The target was a carrier domain-containing protein from Euzebyales, with this sequence: MTDPSRPSRPDPRIATALRDLFGIPESDLRADAELDADLHLDSLSVVELQVALEESTGVRINPEDPSAIRTLGDLQSVLEAAIATGQPAFPSLKLSEDR

The starting binder was a nanobody, numbered sequentially along its chain: EVQLVESGGGLVQTGGSLRLSCTASGSIIRFLSMGWYRQVPGTQYELVAGITSSGAIVYEDSVKGRFTISRDNAKNTLYLQMNSLKPEDTGMYYCAGRSYGLLARSWGQGTQVTVSS

Structure prediction before any mutation:
């Protein structure tokens, strides 16, 4: 069953991270693609992706239940929720303006 | 190109402990992540434990509470402390690291861990 609220293509930051870290082409990035089974990402790969996304967005990505993130669409929803809360991923970054 | 060399494997009795080391030929701060993988006979490689550049740590469920991953950036070394070893922990253990900007992980040659009953 397709969730109409999910975008037909992933967030550009997710697409960039998957391509840059894992060489996964945008053509493989469907909302129902399973991170483990279809994209071949183990749990370390998922955490690598999380670090990359926190760096690109500046917001903390800390899902309540990481095991509930099975598909690319799930990851998209987690990113959207994290951006909506706006909690800084790196609190010291708020002080970096005066380098 | 960074080379990874594992050591510390061996034969140990059930309930015993081993400490694996992985020494890099260059600075490990260049890795986005490092981890330990194992291959048990008849299975695919599986992640045992990993650590990212930000310090985030993951463990396979079967080793949580028994294994501890750590790193020493000054010595360019990744460690795996393995306590309360079980026969099902037997396998070839590999150190791996993912460099920023590179798709493939760098892998060591592996070190054998054998846990006897």
């Amino acid at each position: 069953m397709t969730d109409p609220s999910r975008p037909s293509r992933p967030d550009p930051r997710i697409a960039t991270a998957l391509r840059d870290l894992f060489g996964i082409p945008e053509s493989d990035l469907r909302a129902d693609a399973e991170l483990d089974a279809d994209l071949h990402l183990d749990s370390l790969s998922v955490v690598e992706l999380q670090v990359a996304l926190e760096e690109s967005t500046g917001v903390r990505i800390n899902p309540e239940d990481p095991s509930a993130i099975r598909t690319l669409g799930d990851l998209q929803s987690v990113l959207e929720a994290a951006i909506a809360t706006g909690q800084p991923a790196f609190p010291s970054l708020k002080l970096s303006e005066d380098r | 190109e960074v080379q990874l060399v594992e050591s510390g494997g061996g034969l140990v009795q059930t309930g015993g402990s081993l400490r694996l080391s992985c020494t890099a030929s260059g600075s490990i701060i260049r890795f986005l992540s490092m981890g330990w993988y194992r291959q048990v006979p008849g299975t695919q490689y599986e992640l045992v434990a990993g650590i990212t550049s930000s310090g985030a740590i993951v463990y396979e469920d079967s080793v949580k509470g028994r294994f501890t991953i750590s790193r020493d950036n000054a010595k360019n070394t990744l460690y795996l402390q393995m306590n309360s070893l079980k026969p099902e922990d037997t396998g070839m253990y590999y150190c791996a690291g993912r460099s920023y900007g590179l798709l493939a992980r760098s892998w060591g040659q592996g070190t054998q861990v054998t846990v006897s009953s």

All structures and changes in binding described here were computed, not measured.

The first mutant was S33D+V58L. The binder's S33, in CDR1, lay against target L44 and hydrogen-bonded to target E48, while V58 in CDR2 also leaned on L44. The predicted outcome was a large loss of binding. No reliable complex emerged, so there were no new contacts to read. An aspartate beside E48 plausibly caused repulsion, though V58L may have contributed.

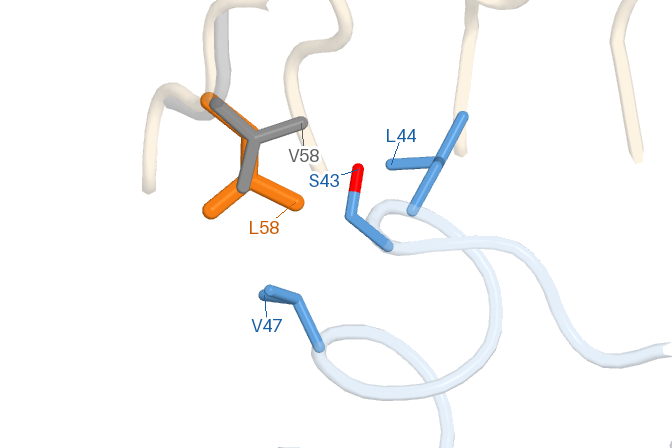
V58L overlaid on the earlier pose, with the old side chain gray, the new one orange, and target S43, L44 and V47 blue. Only one of the repeated predictions is pictured each time, with dashes for its possible hydrogen bonds; the discussion ignores those that don't recur across predictions.

Next came L32N+S99Y+L102R. In CDR1, L32 rested on target L21, E48 and V51; in CDR3, S99 had no consistent contact and L102 grazed L21. Relative to the starting design, this mutant was predicted to bind better, and it became the incumbent. N32 hydrogen-bonded to E48, while Y99 and R102 only brushed the target. Binder Y100 now settled on target D20 and L21, and G101 made a backbone hydrogen bond with L21, although T52 lost its packing and R105 its salt bridge to E48. A polar partner for E48 and a better-seated CDR3 could each have helped.

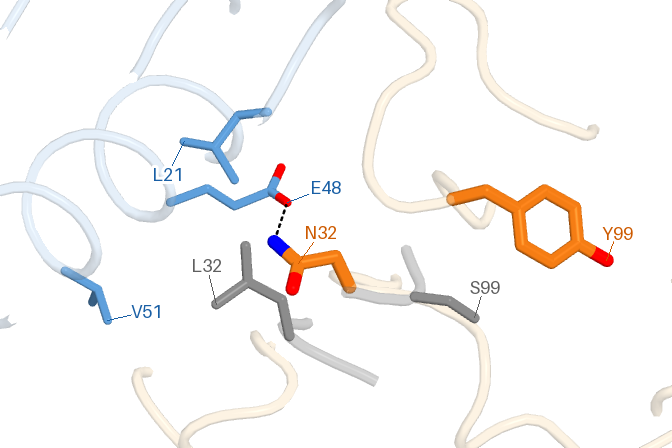
L32N and S99Y, with target L21, E48 and V51.

In T52M+Y100I, the substitutions fell on T52 in CDR2, which skimmed target L44, V47 and E48, and on Y100, which lay on target D20 and L21. Carrying both, the binder was essentially unchanged in predicted binding, so the incumbent stayed. M52 reached V47 and E48, I100 kept only L21, and binder R105 met L44 and regained its E48 salt bridge. Gains and losses may have cancelled.

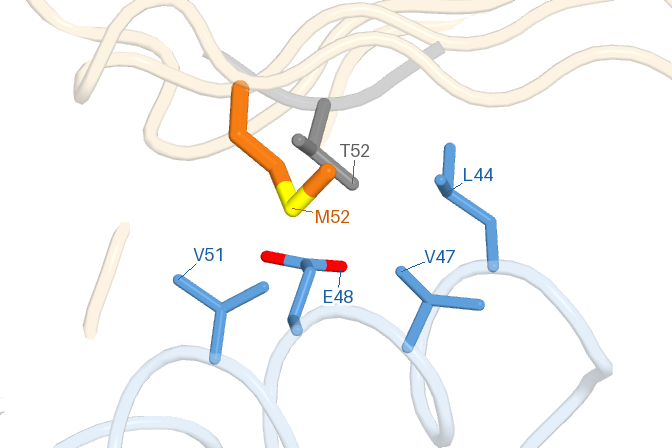
T52M, with target L44, V47, E48 and V51.

N32G+Y99F+Y100R replaced the asparagine bonded to target E48, a tyrosine grazing target L21, and the tyrosine lying on D20 and L21. On this prediction, binding would be much weaker. G32 scarcely reached E48, F99 and R100 held no lasting contact, and binder R98 lost its bonds to L21 and E48. Removing the asparagine may have loosened the network around E48, but its effect was not isolated.

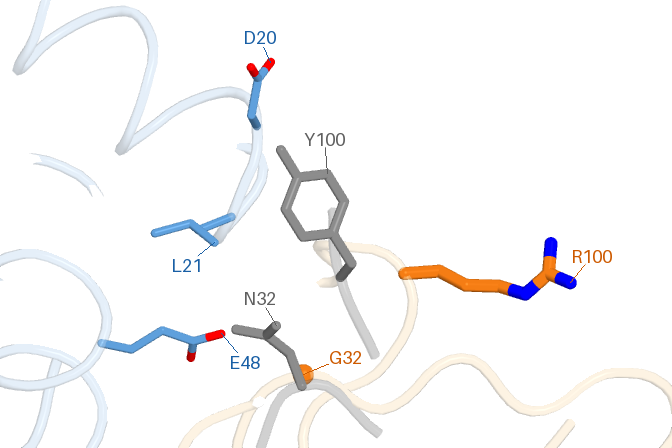
Y100R and N32G, with target D20, L21 and E48.

G50K+R98W+R102V followed. G50 in CDR2 sat just within reach of target L44, and R102 brushed target L21 and F22. R98 in CDR3 hydrogen-bonded to the L21 backbone, lay against F22 and formed a salt bridge with target E48. The computed call was greatly weakened binding, with no credible pose. Tryptophan could not supply arginine's charge, and lysine may not have fitted where glycine had been.

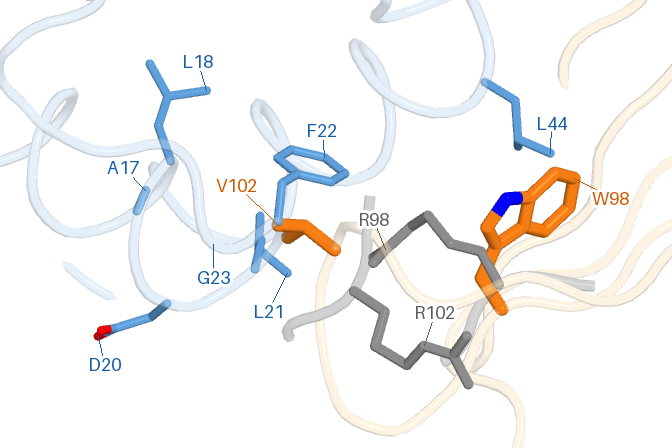
R98W and R102V overlaid on the earlier pose, with target residues including L21, F22 and L44.

N32A+S54D changed the asparagine bonded to target E48 and a CDR2 serine at the edge of target V51. The takeaway was that predicted binding deteriorated sharply. Neither new residue kept a contact, the binder shifted, and its Y100 and L103 came off target D20 and F22, respectively. This again suggested that N32 mattered, although the added negative charge could also have hurt.

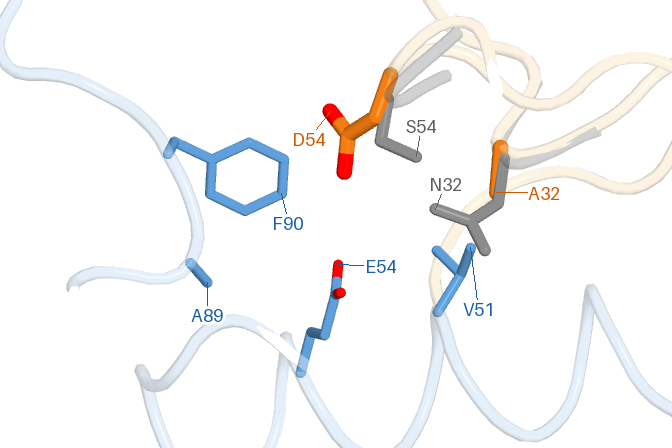
S54D and N32A, with the old binder overlaid on the new pose, near target V51, E54, A89 and F90.

S53K+Y100K put lysines at a CDR2 position without regular contact and at the CDR3 position resting on target D20 and L21. The predicted outcome was a gain in binding, and this became the incumbent. K53 still made no steady contact, K100 kept both partners, and binder T52 moved against target E48. Extra positive charge probably suited this acidic site, though no new salt bridge appeared.

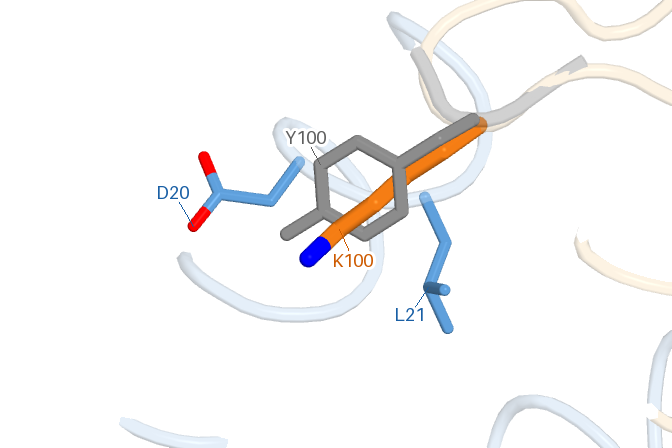
Y100K, with target D20 and L21.

R98N+Y99R+R105G lay entirely in CDR3. R98 linked target L21, F22 and E48, Y99 grazed L21, and R105 formed a salt bridge with target D42 and a hydrogen bond with S45. Relative to the incumbent, the mutant was predicted to bind far worse, and it could not be placed with confidence. The likely cost was losing long, positive side chains that reached the target's carboxylates.

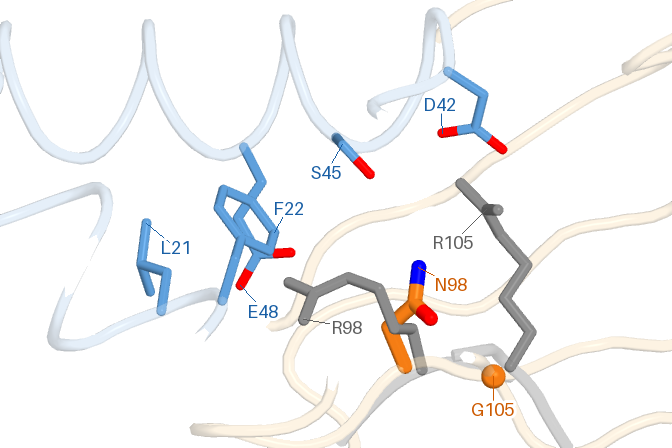
R98N and R105G, with target L21, F22, D42, S45 and E48.

Then came G50L+L103T+R105K. G50 bordered target L44, and R105 held target D42 and S45. L103 in CDR3 nestled against target F22 and H40, with a backbone hydrogen bond to F22. Carrying these substitutions, the binder was severely impaired in predicted binding and had no dependable pose. Crowding at 50, less hydrophobic surface at 103 and lysine's more limited hydrogen bonding were all possible causes.

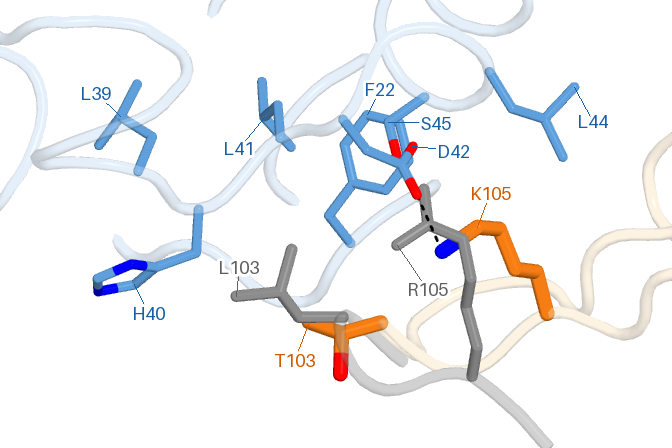
L103T and R105K, with target residues including F22, H40, D42 and S45.

G50Y+R98W+R102L altered the glycine beside target L44, the arginine linking target L21, F22 and E48, and the arginine skimming L21 and F22. On this prediction, binding would be far weaker. No trustworthy complex formed. As with G50K+R98W+R102V, bulk at 50 came together with the loss of R98, so the two suspects could not be separated.

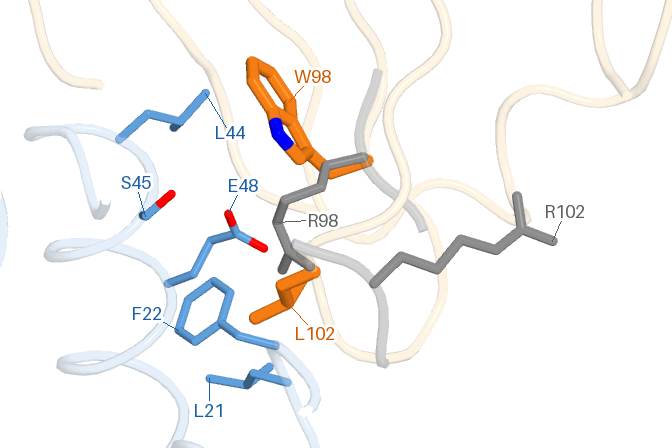
R98W and R102L overlaid on the earlier pose, with target L21, F22, L44, S45 and E48.

S33K+A56M+R105N replaced the serine against target L44 and E48, a CDR2 alanine lightly touching target V47 and V51, and the arginine holding target D42 and S45. The computed call was heavily weakened binding, and the binder's placement was uncertain. Lysine might have complemented E48 in charge but was perhaps too long for serine's space, while asparagine could not form a salt bridge with D42.

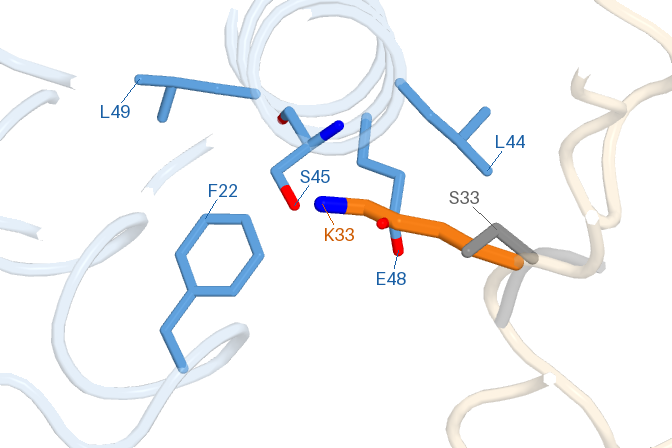
S33K overlaid on the earlier pose, with target F22, L44, S45, E48 and L49.

S33M+R105K revisited the serine bonded to target E48 and the arginine paired with target D42 and S45. The takeaway was a steep fall in predicted binding, again without a convincing pose. Keeping a positive charge at 105 was not enough in this combination. Methionine may have crowded position 33, and it lacked serine's hydroxyl.

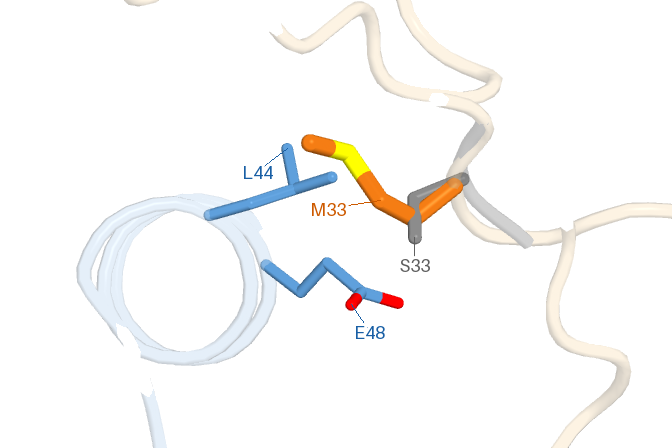
S33M overlaid on the earlier pose, with target L44 and E48.

R98K+G101L+L103Y ran along CDR3, where R98 engaged target L21, F22 and E48, G101 bonded backbone to backbone with target D20 and L21, and L103 rested on target F22 and H40. The predicted outcome was a large loss of binding. K98 kept the polar bonds but not the F22 contact, L101 leaned on L21 without the backbone bonds, and Y103 disengaged. Binder N32 also let go of E48, and K100 of L21. The loop apparently needed the right shape as well as charge.

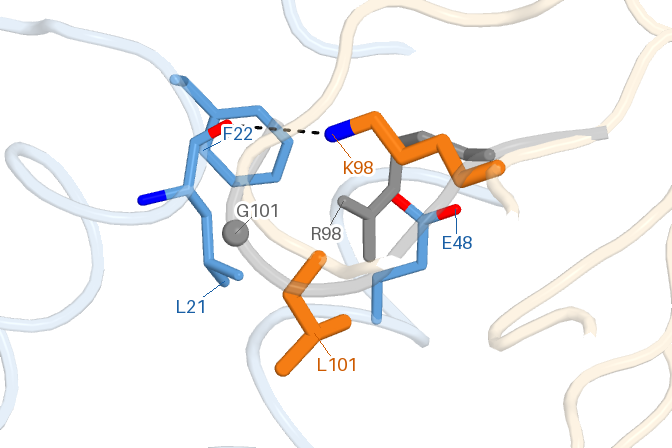
R98K and G101L, with the old binder overlaid on the new pose, near target L21, F22 and E48.

I51S+G101N+R105K changed a CDR2 isoleucine grazing target L44, the glycine bonded to target D20 and L21, and the arginine on target D42 and S45. Relative to the incumbent, it was expected to bind far worse. N101 bonded to the backbones of target L21 and G23 but not D20, and K105 kept D42 but lost S45. Packing by binder L47, V58 and K100 also receded, suggesting a loosening across the interface.

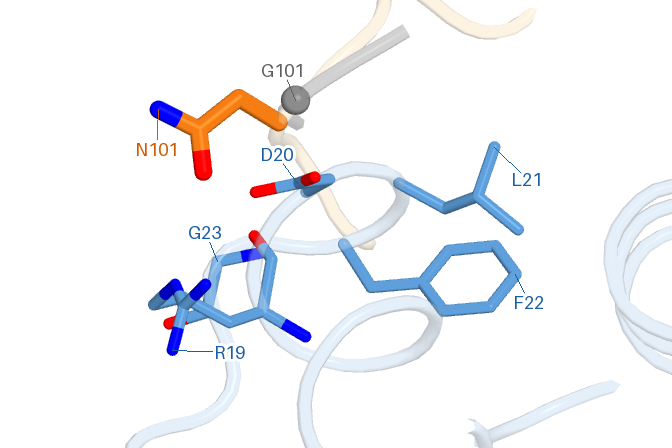
G101N, with target R19, D20, L21, F22 and G23.

In I29L+K100R+A104E, only K100 had been in steady contact, with target D20 and L21; I29 in CDR1 and A104 in CDR3 had no regular partner. Carrying these substitutions, the binder was improved in predicted binding and became the incumbent. R100 lay on L21 alone, and L29 and E104 stayed unengaged. The contacts did not explain the gain.

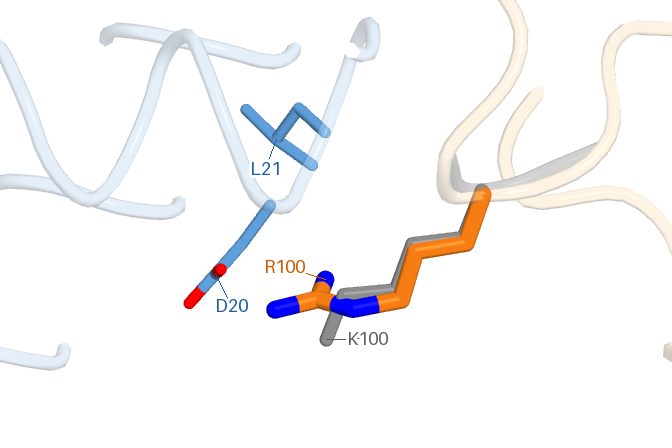
K100R, with target D20 and L21.

S33D+L103I altered the serine against target L44 and E48 and the leucine against target F22 and H40. On this prediction, binding would be weaker. I103 preserved leucine's contacts, while D33 stayed in place but lost the hydrogen bond and brought a negative charge close to E48. Binder R100 also slipped off target L21. Repulsion was the likeliest explanation, though S33D was never tested alone.

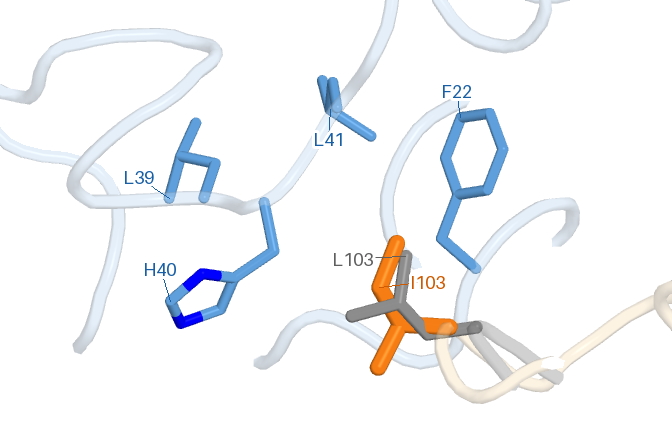
L103I, with target F22, L39, H40 and L41.

G35K+S54A+G101D replaced a CDR1 glycine bordering target L44, the serine near target V51, and the glycine bonded to target D20 and L21. The computed call was greatly weakened binding, with no reliable complex. Lysine may have lacked room at 35, and aspartate at 101 could have strained the loop or repelled D20.

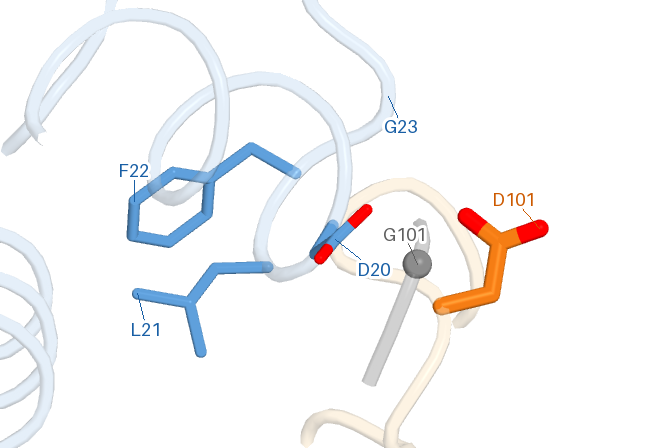
G101D overlaid on the earlier pose, with target D20, L21, F22 and G23.

S54M+V58Y+R98N changed the serine skimming target V51, the valine on target L44 and V47, and the arginine linking target L21, F22 and E48. The takeaway was that predicted binding deteriorated greatly. M54 pressed against V51, and Y58 against target S43 and V47, but N98 made only a hydrogen bond to E48. The new packing probably could not repay the loss of arginine's charge and reach.

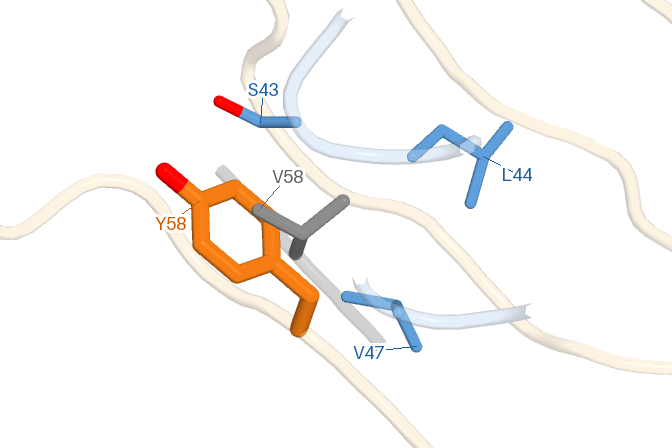
V58Y, with target S43, L44 and V47.

The best design overall therefore carried I29L+L32N+S53K+S99Y+Y100R+L102R+A104E. It was predicted to bind far better than the start, with a confidently modelled interface, and its sequence was: EVQLVESGGGLVQTGGSLRLSCTASGSILRFNSMGWYRQVPGTQYELVAGITKSGAIVYEDSVKGRFTISRDNAKNTLYLQMNSLKPEDTGMYYCAGRYRGRLERSWGQGTQVTVSS

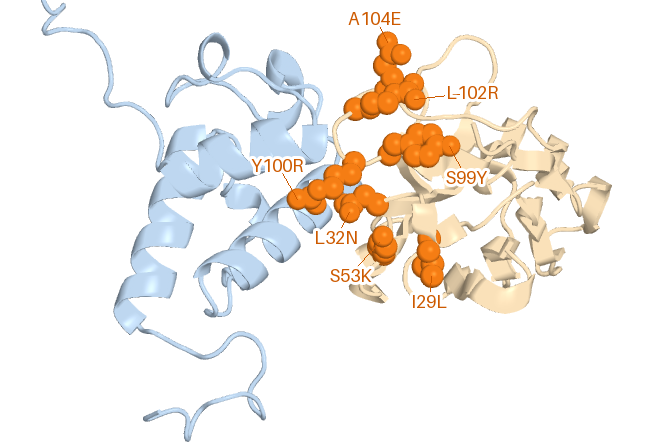
The whole final complex, with the target pale blue, the binder pale orange and side chains that differ from the start as orange spheres.

The predictions favored a binder that met the target's acidic residues with polar and positive partners. Target E48 was served by binder N32, a small hydroxyl-bearing S33 and the long arginine at 98, with T52 alongside. Target D42 was served by framework Y37 and by R105, which also reached target S45. Hydrophobic side chains covered the neighboring surface: binder L47 and V58 around target L44, and L103 on target F22 and H40. Glycine at 101 paired its backbone with target D20 and L21, while position 100 accepted several side chains, with lysine and arginine each appearing in an improved design.

The predictions disfavored acid or bulk at binder position 33, larger residues in place of glycines 35, 50 and 101, trimming N32, and replacing R98 or R105, even with lysine. Because every mutant combined substitutions, these preferences remained inferences. Every predicted gain, however, left S33, R98, G101, L103 and R105 intact and changed the residues around them.